# Varying a minibinder against adenylate kinase

The target is adenylate kinase from Onion yellows phytoplasma.

Target sequence: MILILLGPPGIGKGTQASVLSDILKINHIATGDIFRKNFKENTELGILIKKIIAQGLLVPDDITNQMIADYLSKDIATKDFLLDGFPRNVLQARFLDDFFKNSHLFLTKVIYFNAGTQDLMKRIVGRRICPECGKVYHIENIPPKTPGICDKDQKTLIQREDDKPETFLKRLKVFNQETLPLVQYYREQNQLFEVDGMQNIDQVTKMILEVLETDRK

Starting binder: QRRAELSSYREAGPHGRHYRDVALQLTKPDGSSWYIEFHIFVDKNDPDPEEVREAYELMKTLHDLWLAEGQ

Predicted starting complex, target first:
Amino acid sequence: MILILLGPPGIGKGTQASVLSDILKINHIATGDIFRKNFKENTELGILIKKIIAQGLLVPDDITNQMIADYLSKDIATKDFLLDGFPRNVLQARFLDDFFKNSHLFLTKVIYFNAGTQDLMKRIVGRRICPECGKVYHIENIPPKTPGICDKDQKTLIQREDDKPETFLKRLKVFNQETLPLVQYYREQNQLFEVDGMQNIDQVTKMILEVLETDRK
Amino acid sequence: QRRAELSSYREAGPHGRHYRDVALQLTKPDGSSWYIEFHIFVDKNDPDPEEVREAYELMKTLHDLWLAEGQ
Repeated sequence: MILILLGPPGIGKGTQASVLSDILKINHIATGDIFRKNFKENTELGILIKKIIAQGLLVPDDITNQMIADYLSKDIATKDFLLDGFPRNVLQARFLDDFFKNSHLFLTKVIYFNAGTQDLMKRIVGRRICPECGKVYHIENIPPKTPGICDKDQKTLIQREDDKPETFLKRLKVFNQETLPLVQYYREQNQLFEVDGMQNIDQVTKMILEVLETDRK
Repeated sequence: QRRAELSSYREAGPHGRHYRDVALQLTKPDGSSWYIEFHIFVDKNDPDPEEVREAYELMKTLHDLWLAEGQ
């Protein structure tokens, strides 16, 4: 079973990846972990990527594609995994399709967490955090007992800089430019399952598991 | 003007877990960009474990390399 997760920033895609990996007993492969391994181990690819960035260049898709292919070929013991953060564009998706074909791997489903910009904005800007214990609240979804006050420490809750509207909009712009064409690519191949990412975590998980049960052989 | 946005935020997950999103976006003046993101689940009582700090330091290194080249 091979899954790909797609979704805008702040939708809770990483949380769903963890829950699904635990339930389905499959490996969660996050692109960030692959990059971090290459950088930490000072591999030829990790060194090359740092050099490209230091020269003021963007990392080409061919470099990212090769890093992913090497990881999947050498570091995966099973054929059951969930990809998170790759592919991020159509060129990477075409490469991945060829890699799967040549490796006799079969993509089961691409799961797209859809949400409106306004709903995502409310989720992101409503976050509050205790500066003492780090407990996370949301003004509507997971409110403290006393508004603006941590339940444990009685400290005043704060909003982090990266939860502010302008930071979120910059991240969303990149998503829309690169990832929405990718959603269309997988939809046209009948590999896409769209889910309402604004529903609660358990309902989203349930809908995904039901679709995967229907598609089992 | 070239830009780099390094962000980190926390979100409550199911079953008492917390979620850390550490992200880096590099953007050229023409609007083209490169993006990478880490999703790290943490204990709510230890929200900044070594894994999160290492991930952030790596992103900070790339951020500083990108901006140091300047124009």

All structures and binding changes here are computational predictions, not experimental observations.

## Candidate 1: R2Y + W34D

For binding to the kinase, R2Y + W34D is predicted to be highly unfavorable. In the starting binder, loop residue Arg2 touches target Gly56, and Trp34 on strand 3 rests against target Phe35, Ile53, Leu58 and Val59. The mutant cannot be placed reliably. Putting a carboxylate into that hydrophobic patch is the likelier problem, though neither mutation is tested alone. The starting design remains the parent, the best so far.

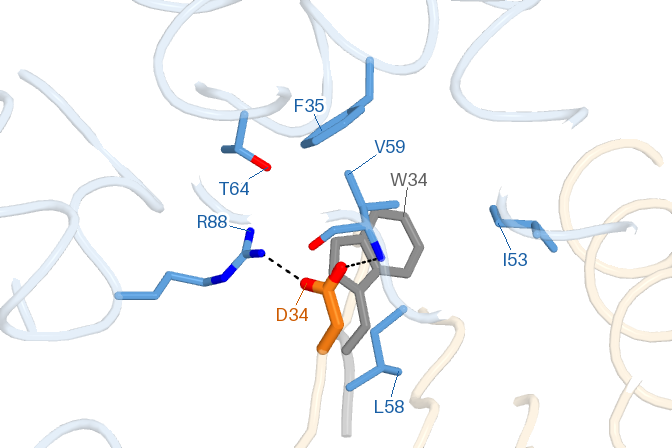
W34D with target Phe35, Ile53, Leu58 and Val59, showing the old side chain in gray, the new in orange and target residues in blue. The close-ups each come from a single predicted structure, whose polar contacts are dashed; a bond that most other predictions lack is treated as absent in the text.

## Candidate 2: S8E + F41E

S8E + F41E is flagged as probably tighter than the parent in the model. On strand 1, binder Ser8 only grazed the target, and Glu8 makes no lasting contact. On strand 3, Phe41 lay against target Ser18, whereas Glu41 sits near the like-charged target Asp22. Neither explains the gain directly, but the binder shifts, bringing its Tyr9 against target Ile158 and Arg160. Both mutations carry forward.

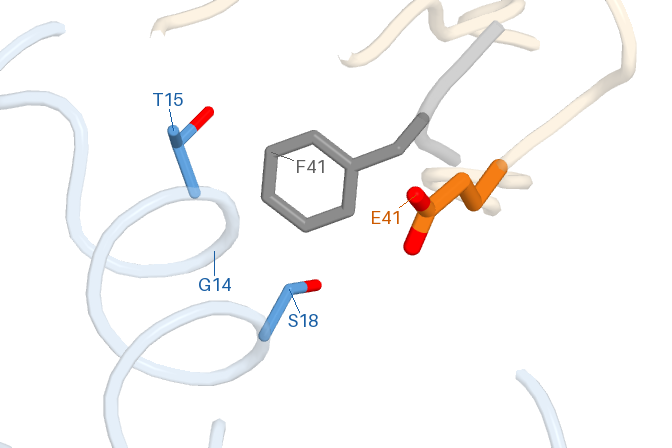
F41E beside target Gly14, Thr15 and Ser18.

## Candidate 3: R2E

Assessed for binding, the R2E variant is predicted to hold about as strongly as the parent. Binder Arg2 only brushes target Gln55 and Gly56, and Glu2 finds no steady partner. Such a loosely engaged position plausibly tolerates a charge reversal. The parent stays.

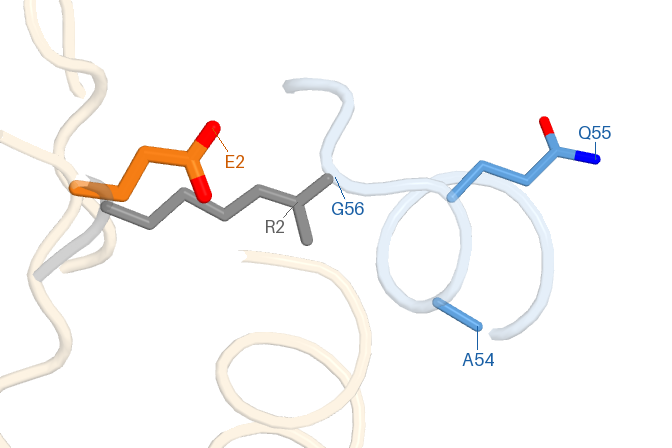
R2E near target Ala54, Gln55 and Gly56.

## Candidate 4: Y35F

The binder bearing Y35F performs like the parent in the prediction. Removing this strand 3 hydroxyl costs a hydrogen bond to target Arg171, and a backbone bond to target Arg88 also drops out. The ring still lies against Arg171, suggesting that the hydroxyl is dispensable. The parent is unchanged.

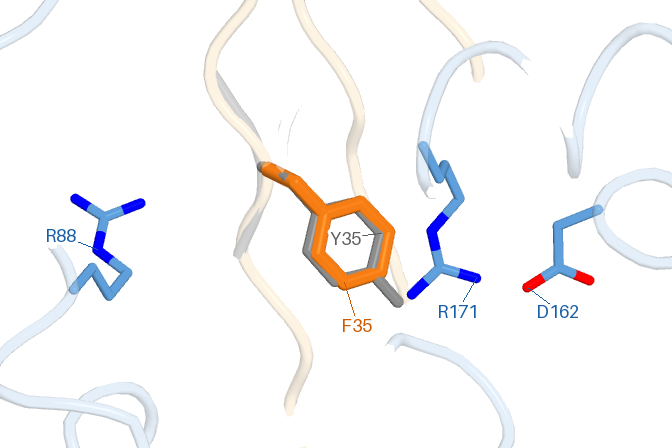
Y35F with target Arg88, Asp162 and Arg171.

## Candidate 5: I36L + L62Y

The thing to know about I36L + L62Y is that it weakens the predicted interaction. On strand 3, Leu36 keeps isoleucine's contacts with target Gly32 and Phe35 and adds Thr31 and Phe39. On the binder's helix, Tyr62 adds target Lys50 to leucine's partners, Phe39 and Ile53. Meanwhile binder Tyr9 loses its hold on target Ile158, Arg160 and Glu161, so local gains may come at a cost elsewhere. The pair is set aside.

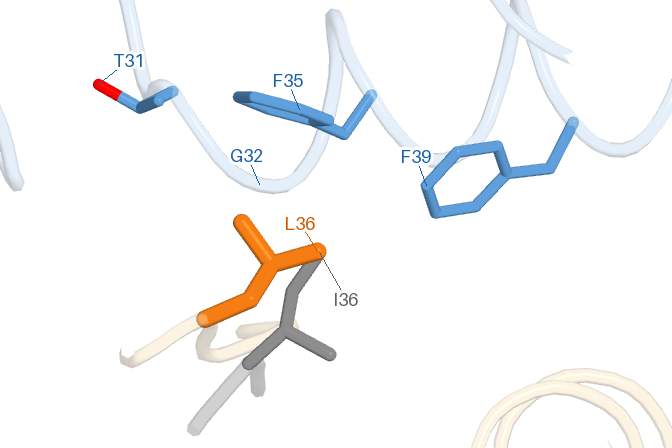
I36L among target Thr31, Gly32, Phe35 and Phe39.

## Candidate 6: A12I + R17K + W34F + F38E

Per the model, A12I + R17K + W34F + F38E probably does not alter affinity. Binder Ile12 keeps a backbone hydrogen bond to target Gly134 and adds packing there, while Glu38 gains a salt bridge to target Arg36. Against that, binder Lys17 loses target Val19, and the smaller binder Phe34 loses target Ile53. Gains and losses may cancel, and the parent stays.

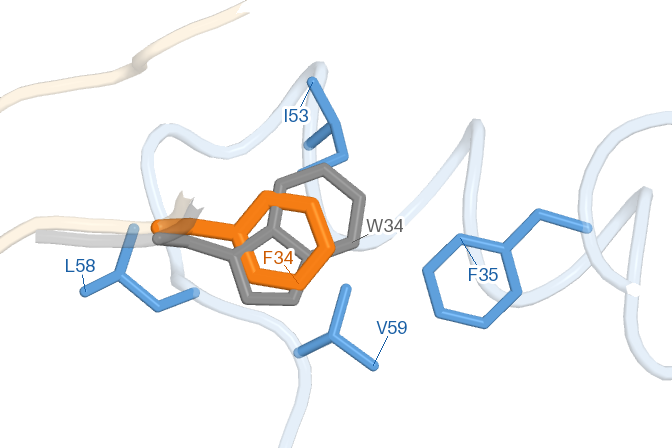
W34F against target Phe35, Ile53, Leu58 and Val59.

## Candidate 7: R17K

R17K alone against the kinase: no predicted effect. On strand 2, lysine reproduces arginine's contact with target Val19 and its salt bridge to target Asp22. Either long, positive side chain seems to serve, and binder Arg17 is retained.

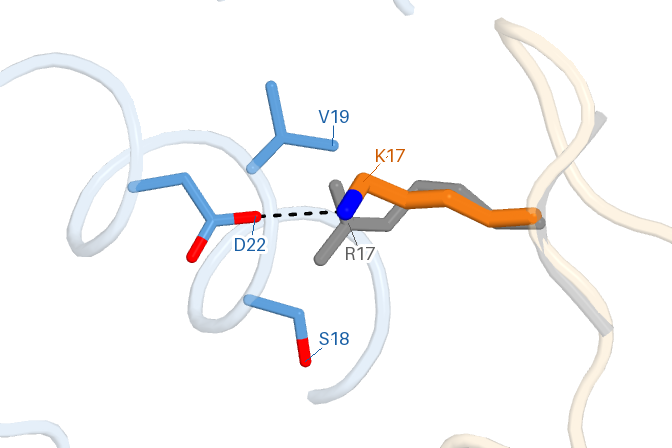
R17K beside target Ser18, Val19 and Asp22.

## Candidate 8: Y35F + W66F

The prediction flags Y35F + W66F as probably slightly tighter than the parent. Binder Phe35 again gives up the hydrogen bond to target Arg171. On the helix, Phe66 keeps tryptophan's contacts with target Ile53, Gly56 and Leu58, but not Leu57. Since Y35F alone was neutral on this parent, the small gain probably involves W66F, though the contacts offer no clear reason. Both carry forward.

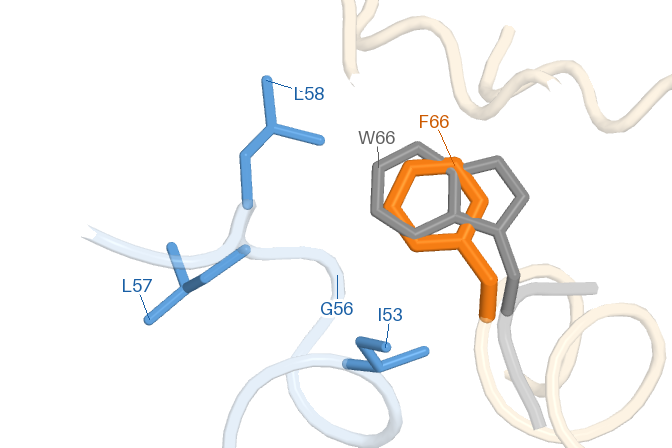
W66F with target Ile53, Gly56, Leu57 and Leu58.

## Candidate 9: F38E

When its binding is computed, the F38E variant holds the target more strongly than the parent. Like the phenylalanine it replaces on strand 3, Glu38 lies against target Gly32 and Arg36, and it adds a salt bridge to that arginine despite the nearby target Asp33. This charged patch may simply suit a polar residue better than a bulky hydrophobic ring, so the bridge need not be the cause. F38E joins the parent.

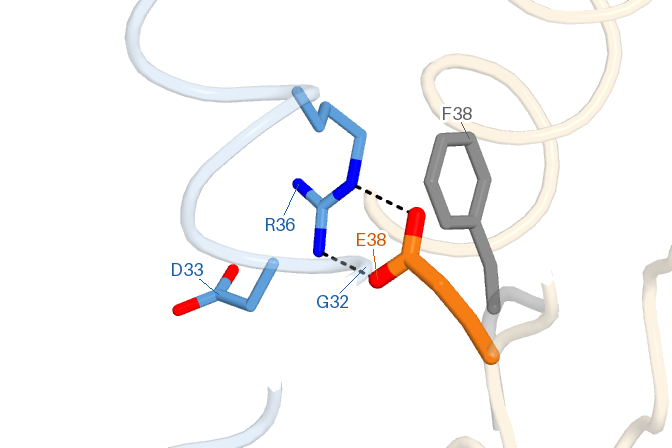
F38E beside target Gly32, Asp33 and Arg36.

## Candidate 10: S33V + W34F + F35Y + L58F

The binder bearing S33V + W34F + F35Y + L58F is predicted to underperform the parent. Its Val33 settles against target Val174, its Tyr35 regains the hydrogen bond to target Arg171, and its Phe58 adds contact with target Phe35. Binder Phe34, however, no longer reaches target Ile53. A smaller ring at 34 or crowding at 58 could be responsible, but the effects cannot be separated. None is kept.

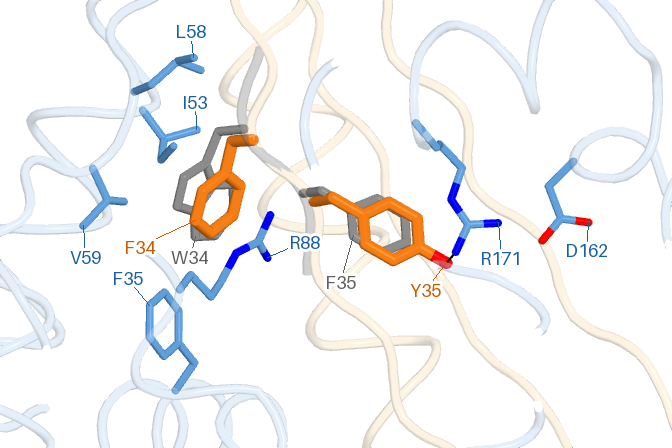
W34F and F35Y with target Phe35, Ile53, Leu58, Val59, Arg88 and Arg171.

## Candidate 11: E5R + Q25E

What to know about E5R + Q25E is that it leaves the modelled interaction about the same. Binder Glu5 had no steady partner, and Arg5 only skims target Glu161 and Thr167. On strand 2, position 25 grazes target Arg171 as either glutamine or glutamate. Neither new charge forms a salt bridge, which may explain the indifference. The parent stays.

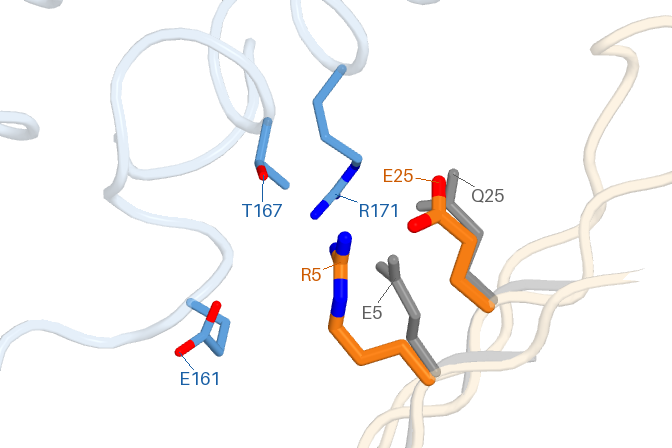
E5R and Q25E near target Glu161, Thr167 and Arg171.

## Candidate 12: R17K

According to the model, R17K probably does not change the current parent's affinity. Lysine again preserves arginine's contacts with target Val19 and Asp22, supporting the idea that the two are interchangeable here. The mutation is not kept.

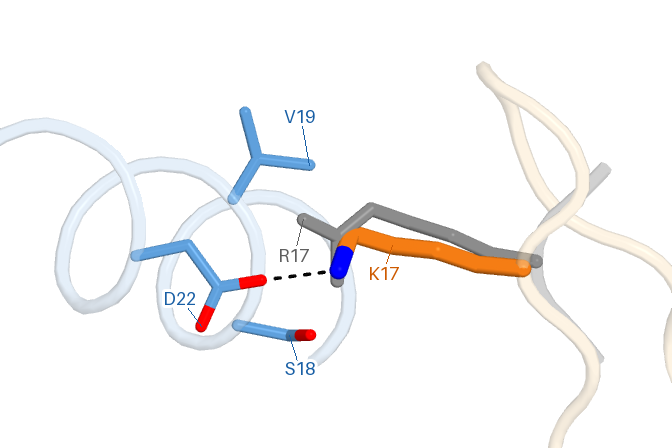
R17K with target Ser18, Val19 and Asp22.

## Candidate 13: L58M

L58M against the kinase: slightly favorable, as predicted by the model. On the binder's helix, Met58 keeps leucine's contacts with target Arg36 and Phe39 and also reaches target Phe35. Phenylalanine reached the same residues in candidate 10, so any advantage may lie in how methionine's flexible, unbranched chain fits among them. L58M carries forward.

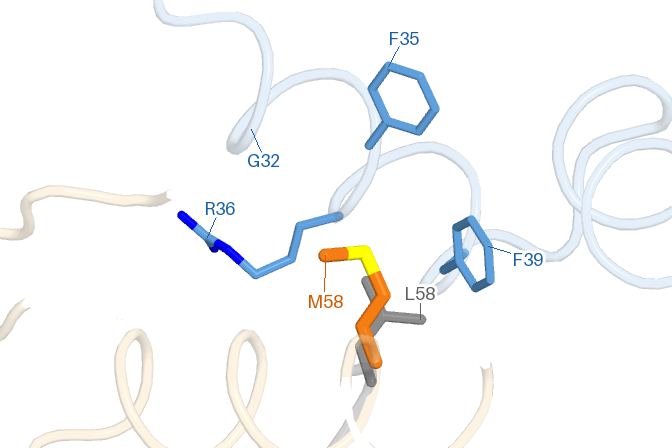
L58M among target Gly32, Phe35, Arg36 and Phe39.

## Candidate 14: E38S

E38S is flagged as probably indistinguishable from the parent in predicted binding. Binder Ser38 loses the salt bridge to target Arg36 and hardly reaches target Gly32 and Asp33. It also removes the like-charge pairing with that aspartate, so attraction and repulsion may have roughly balanced. A salt bridge in a structure is not necessarily a net benefit. Binder Glu38 stays.

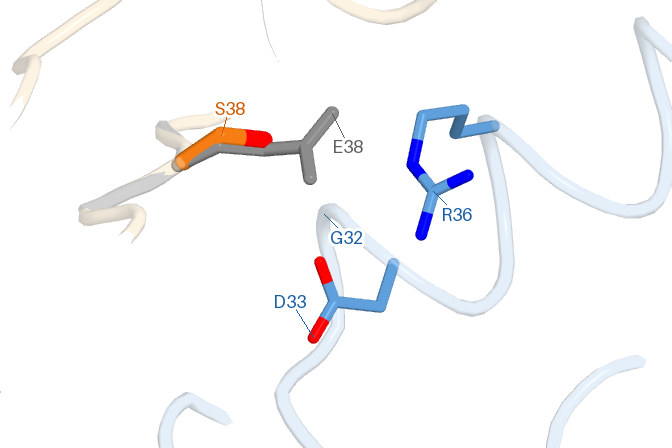
E38S beside target Gly32, Asp33 and Arg36.

## Candidate 15: L62V + F66I

Assessed against the target, the L62V + F66I variant is expected to bind far less strongly than the parent. Binder Val62 still touches target Phe39 and Ile53, but Ile66 keeps only target Ile53, losing Gly56 and Leu58. Both replacements are smaller and beta-branched, so they may fill the interface poorly and favor the helix less. Their shares of the loss are unknown, and neither is kept.

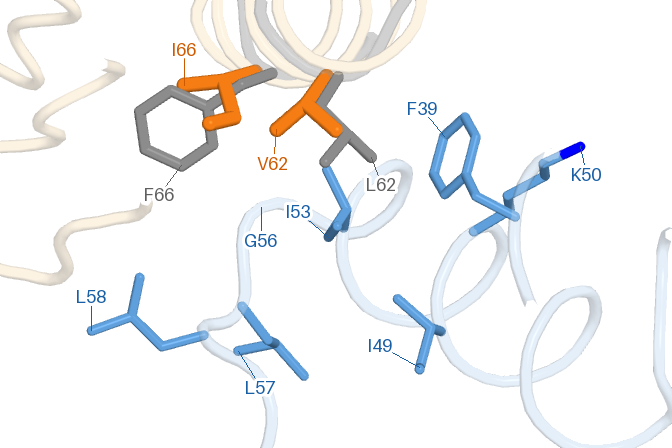
L62V and F66I with target Phe39, Ile53, Gly56 and Leu58.

## Candidate 16: S33A

In the model, the binder bearing S33A performs like the parent. Ser33 on strand 3 only brushes target Leu58 and Val174, and alanine brushes just the leucine. This side chain appears peripheral, and the parent stays.

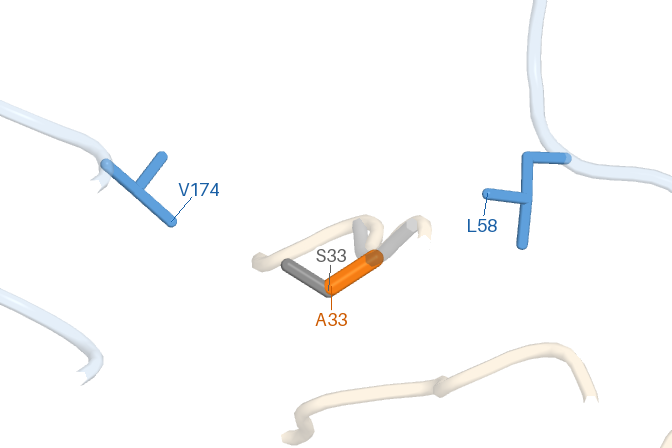
S33A near target Leu58 and Val174.

## Candidate 17: W34I + E41L

The main point about W34I + E41L is that it weakens the computed interaction. Binder Ile34 touches target Gly56 and Leu57, leaving tryptophan's patch of target Phe35, Leu58 and Val59. Binder Leu41 removes the like charge near target Asp22 but scarcely meets target Ser18. Lost aromatic packing is a plausible cause, though it is not isolated. Both are dropped.

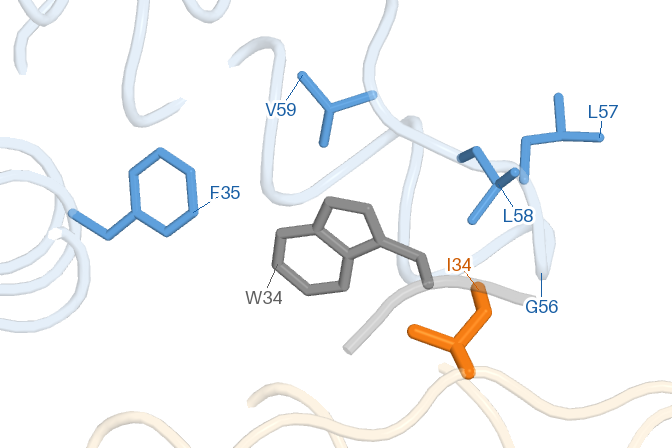
W34I with target Phe35, Gly56, Leu57, Leu58 and Val59.

## Candidate 18: Q25E + I36L + L62Y + E69A

Per the model, Q25E + I36L + L62Y + E69A probably boosts affinity. Where binder Gln25 made only glancing contact, Glu25 forms salt bridges with target Lys170 and Arg171. Binder Leu36 keeps target Phe35 but loses Gly32, and binder Tyr62 extends leucine's footprint to target Ile49 and Lys50. In the loop, Ala69 meets target Gln55, whereas glutamate had no steady partner.

Q25E appeared in a neutral candidate, and I36L + L62Y did worse on an earlier parent. The difference could come from E69A, the changed parent or the combination. All four carry forward.

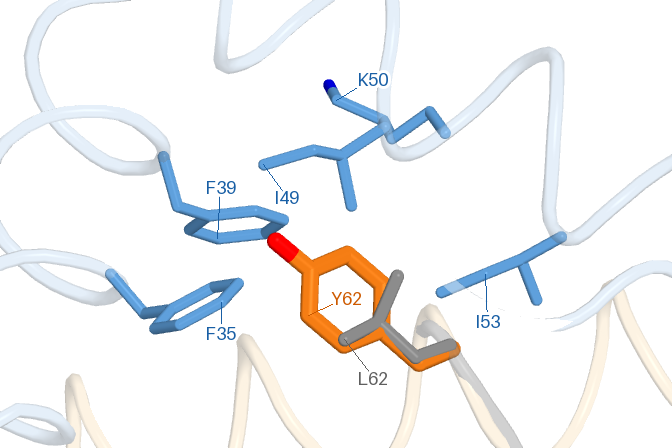
L62Y among target Phe35, Phe39, Ile49, Lys50 and Ile53.

## Candidate 19: H18K + E38R

H18K + E38R against the kinase: strongly unfavorable in the prediction. In the parent, His18 on strand 2 only grazes target Cys133, while Glu38 pairs with target Arg36. The mutant has no dependable bound arrangement. Repulsion between binder Arg38 and target Arg36 is a reasonable guess, though H18K may contribute. Neither is kept.

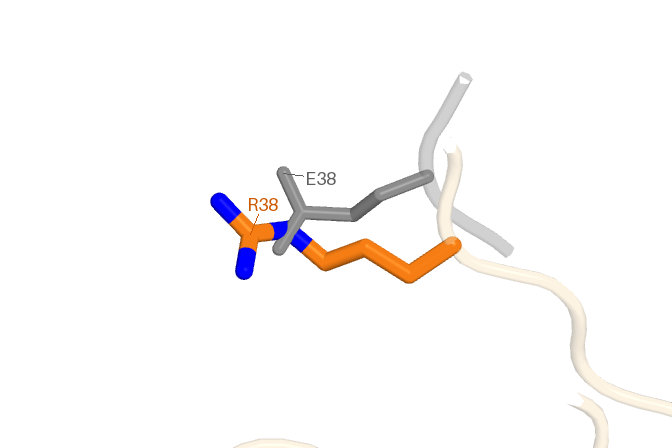
E38R with the old binder laid onto the new pose and no target residue near enough to draw.

## What this target wants from a binder

Candidate 18 is the best design overall, predicted to be far better than the start. It carries S8E + Q25E + Y35F + I36L + F38E + F41E + L58M + L62Y + W66F + E69A.

Final binder: QRRAELSEYREAGPHGRHYRDVALELTKPDGSSWFLEEHIEVDKNDPDPEEVREAYEMMKTYHDLFLAAGQ

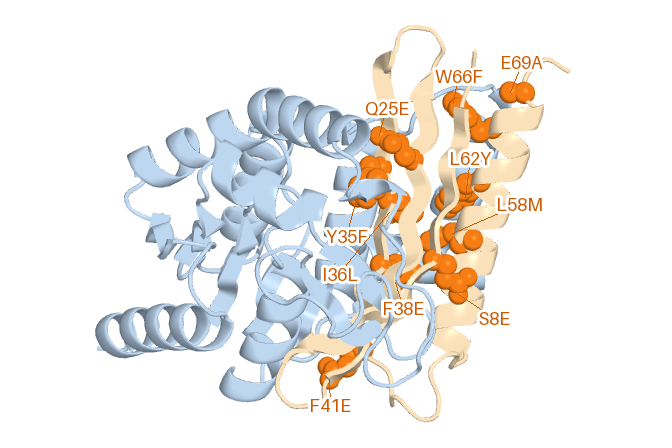
The final complex, with the target pale blue, the binder pale orange and side chains that differ from the start as orange spheres.

The predictions favor substantial hydrophobic side chains over target Phe35, Phe39, Ile53, Leu58 and Val59. The binder covers this surface with Trp34 and Leu36 from strand 3 and with flexible Met58 and aromatic Tyr62 and Phe66 from its helix, although Leu36 and Tyr62 are favored only in one of the two settings tried.

Around that core, the favored design pairs binder Glu25 with target Lys170 and Arg171, and binder Arg17 with target Asp22, where lysine does as well. Binder position 38 suits glutamate or serine, and the ring at 35 needs no hydroxyl. Binder positions 2, 5 and 33 appear tolerant of some change.

The predictions disfavor candidates that shrink binder positions 62 and 66 together or put arginine at 38, and no candidate replacing Trp34 improves on its parent. Each of these warnings comes from combined mutations, so it applies most firmly to the combinations tried.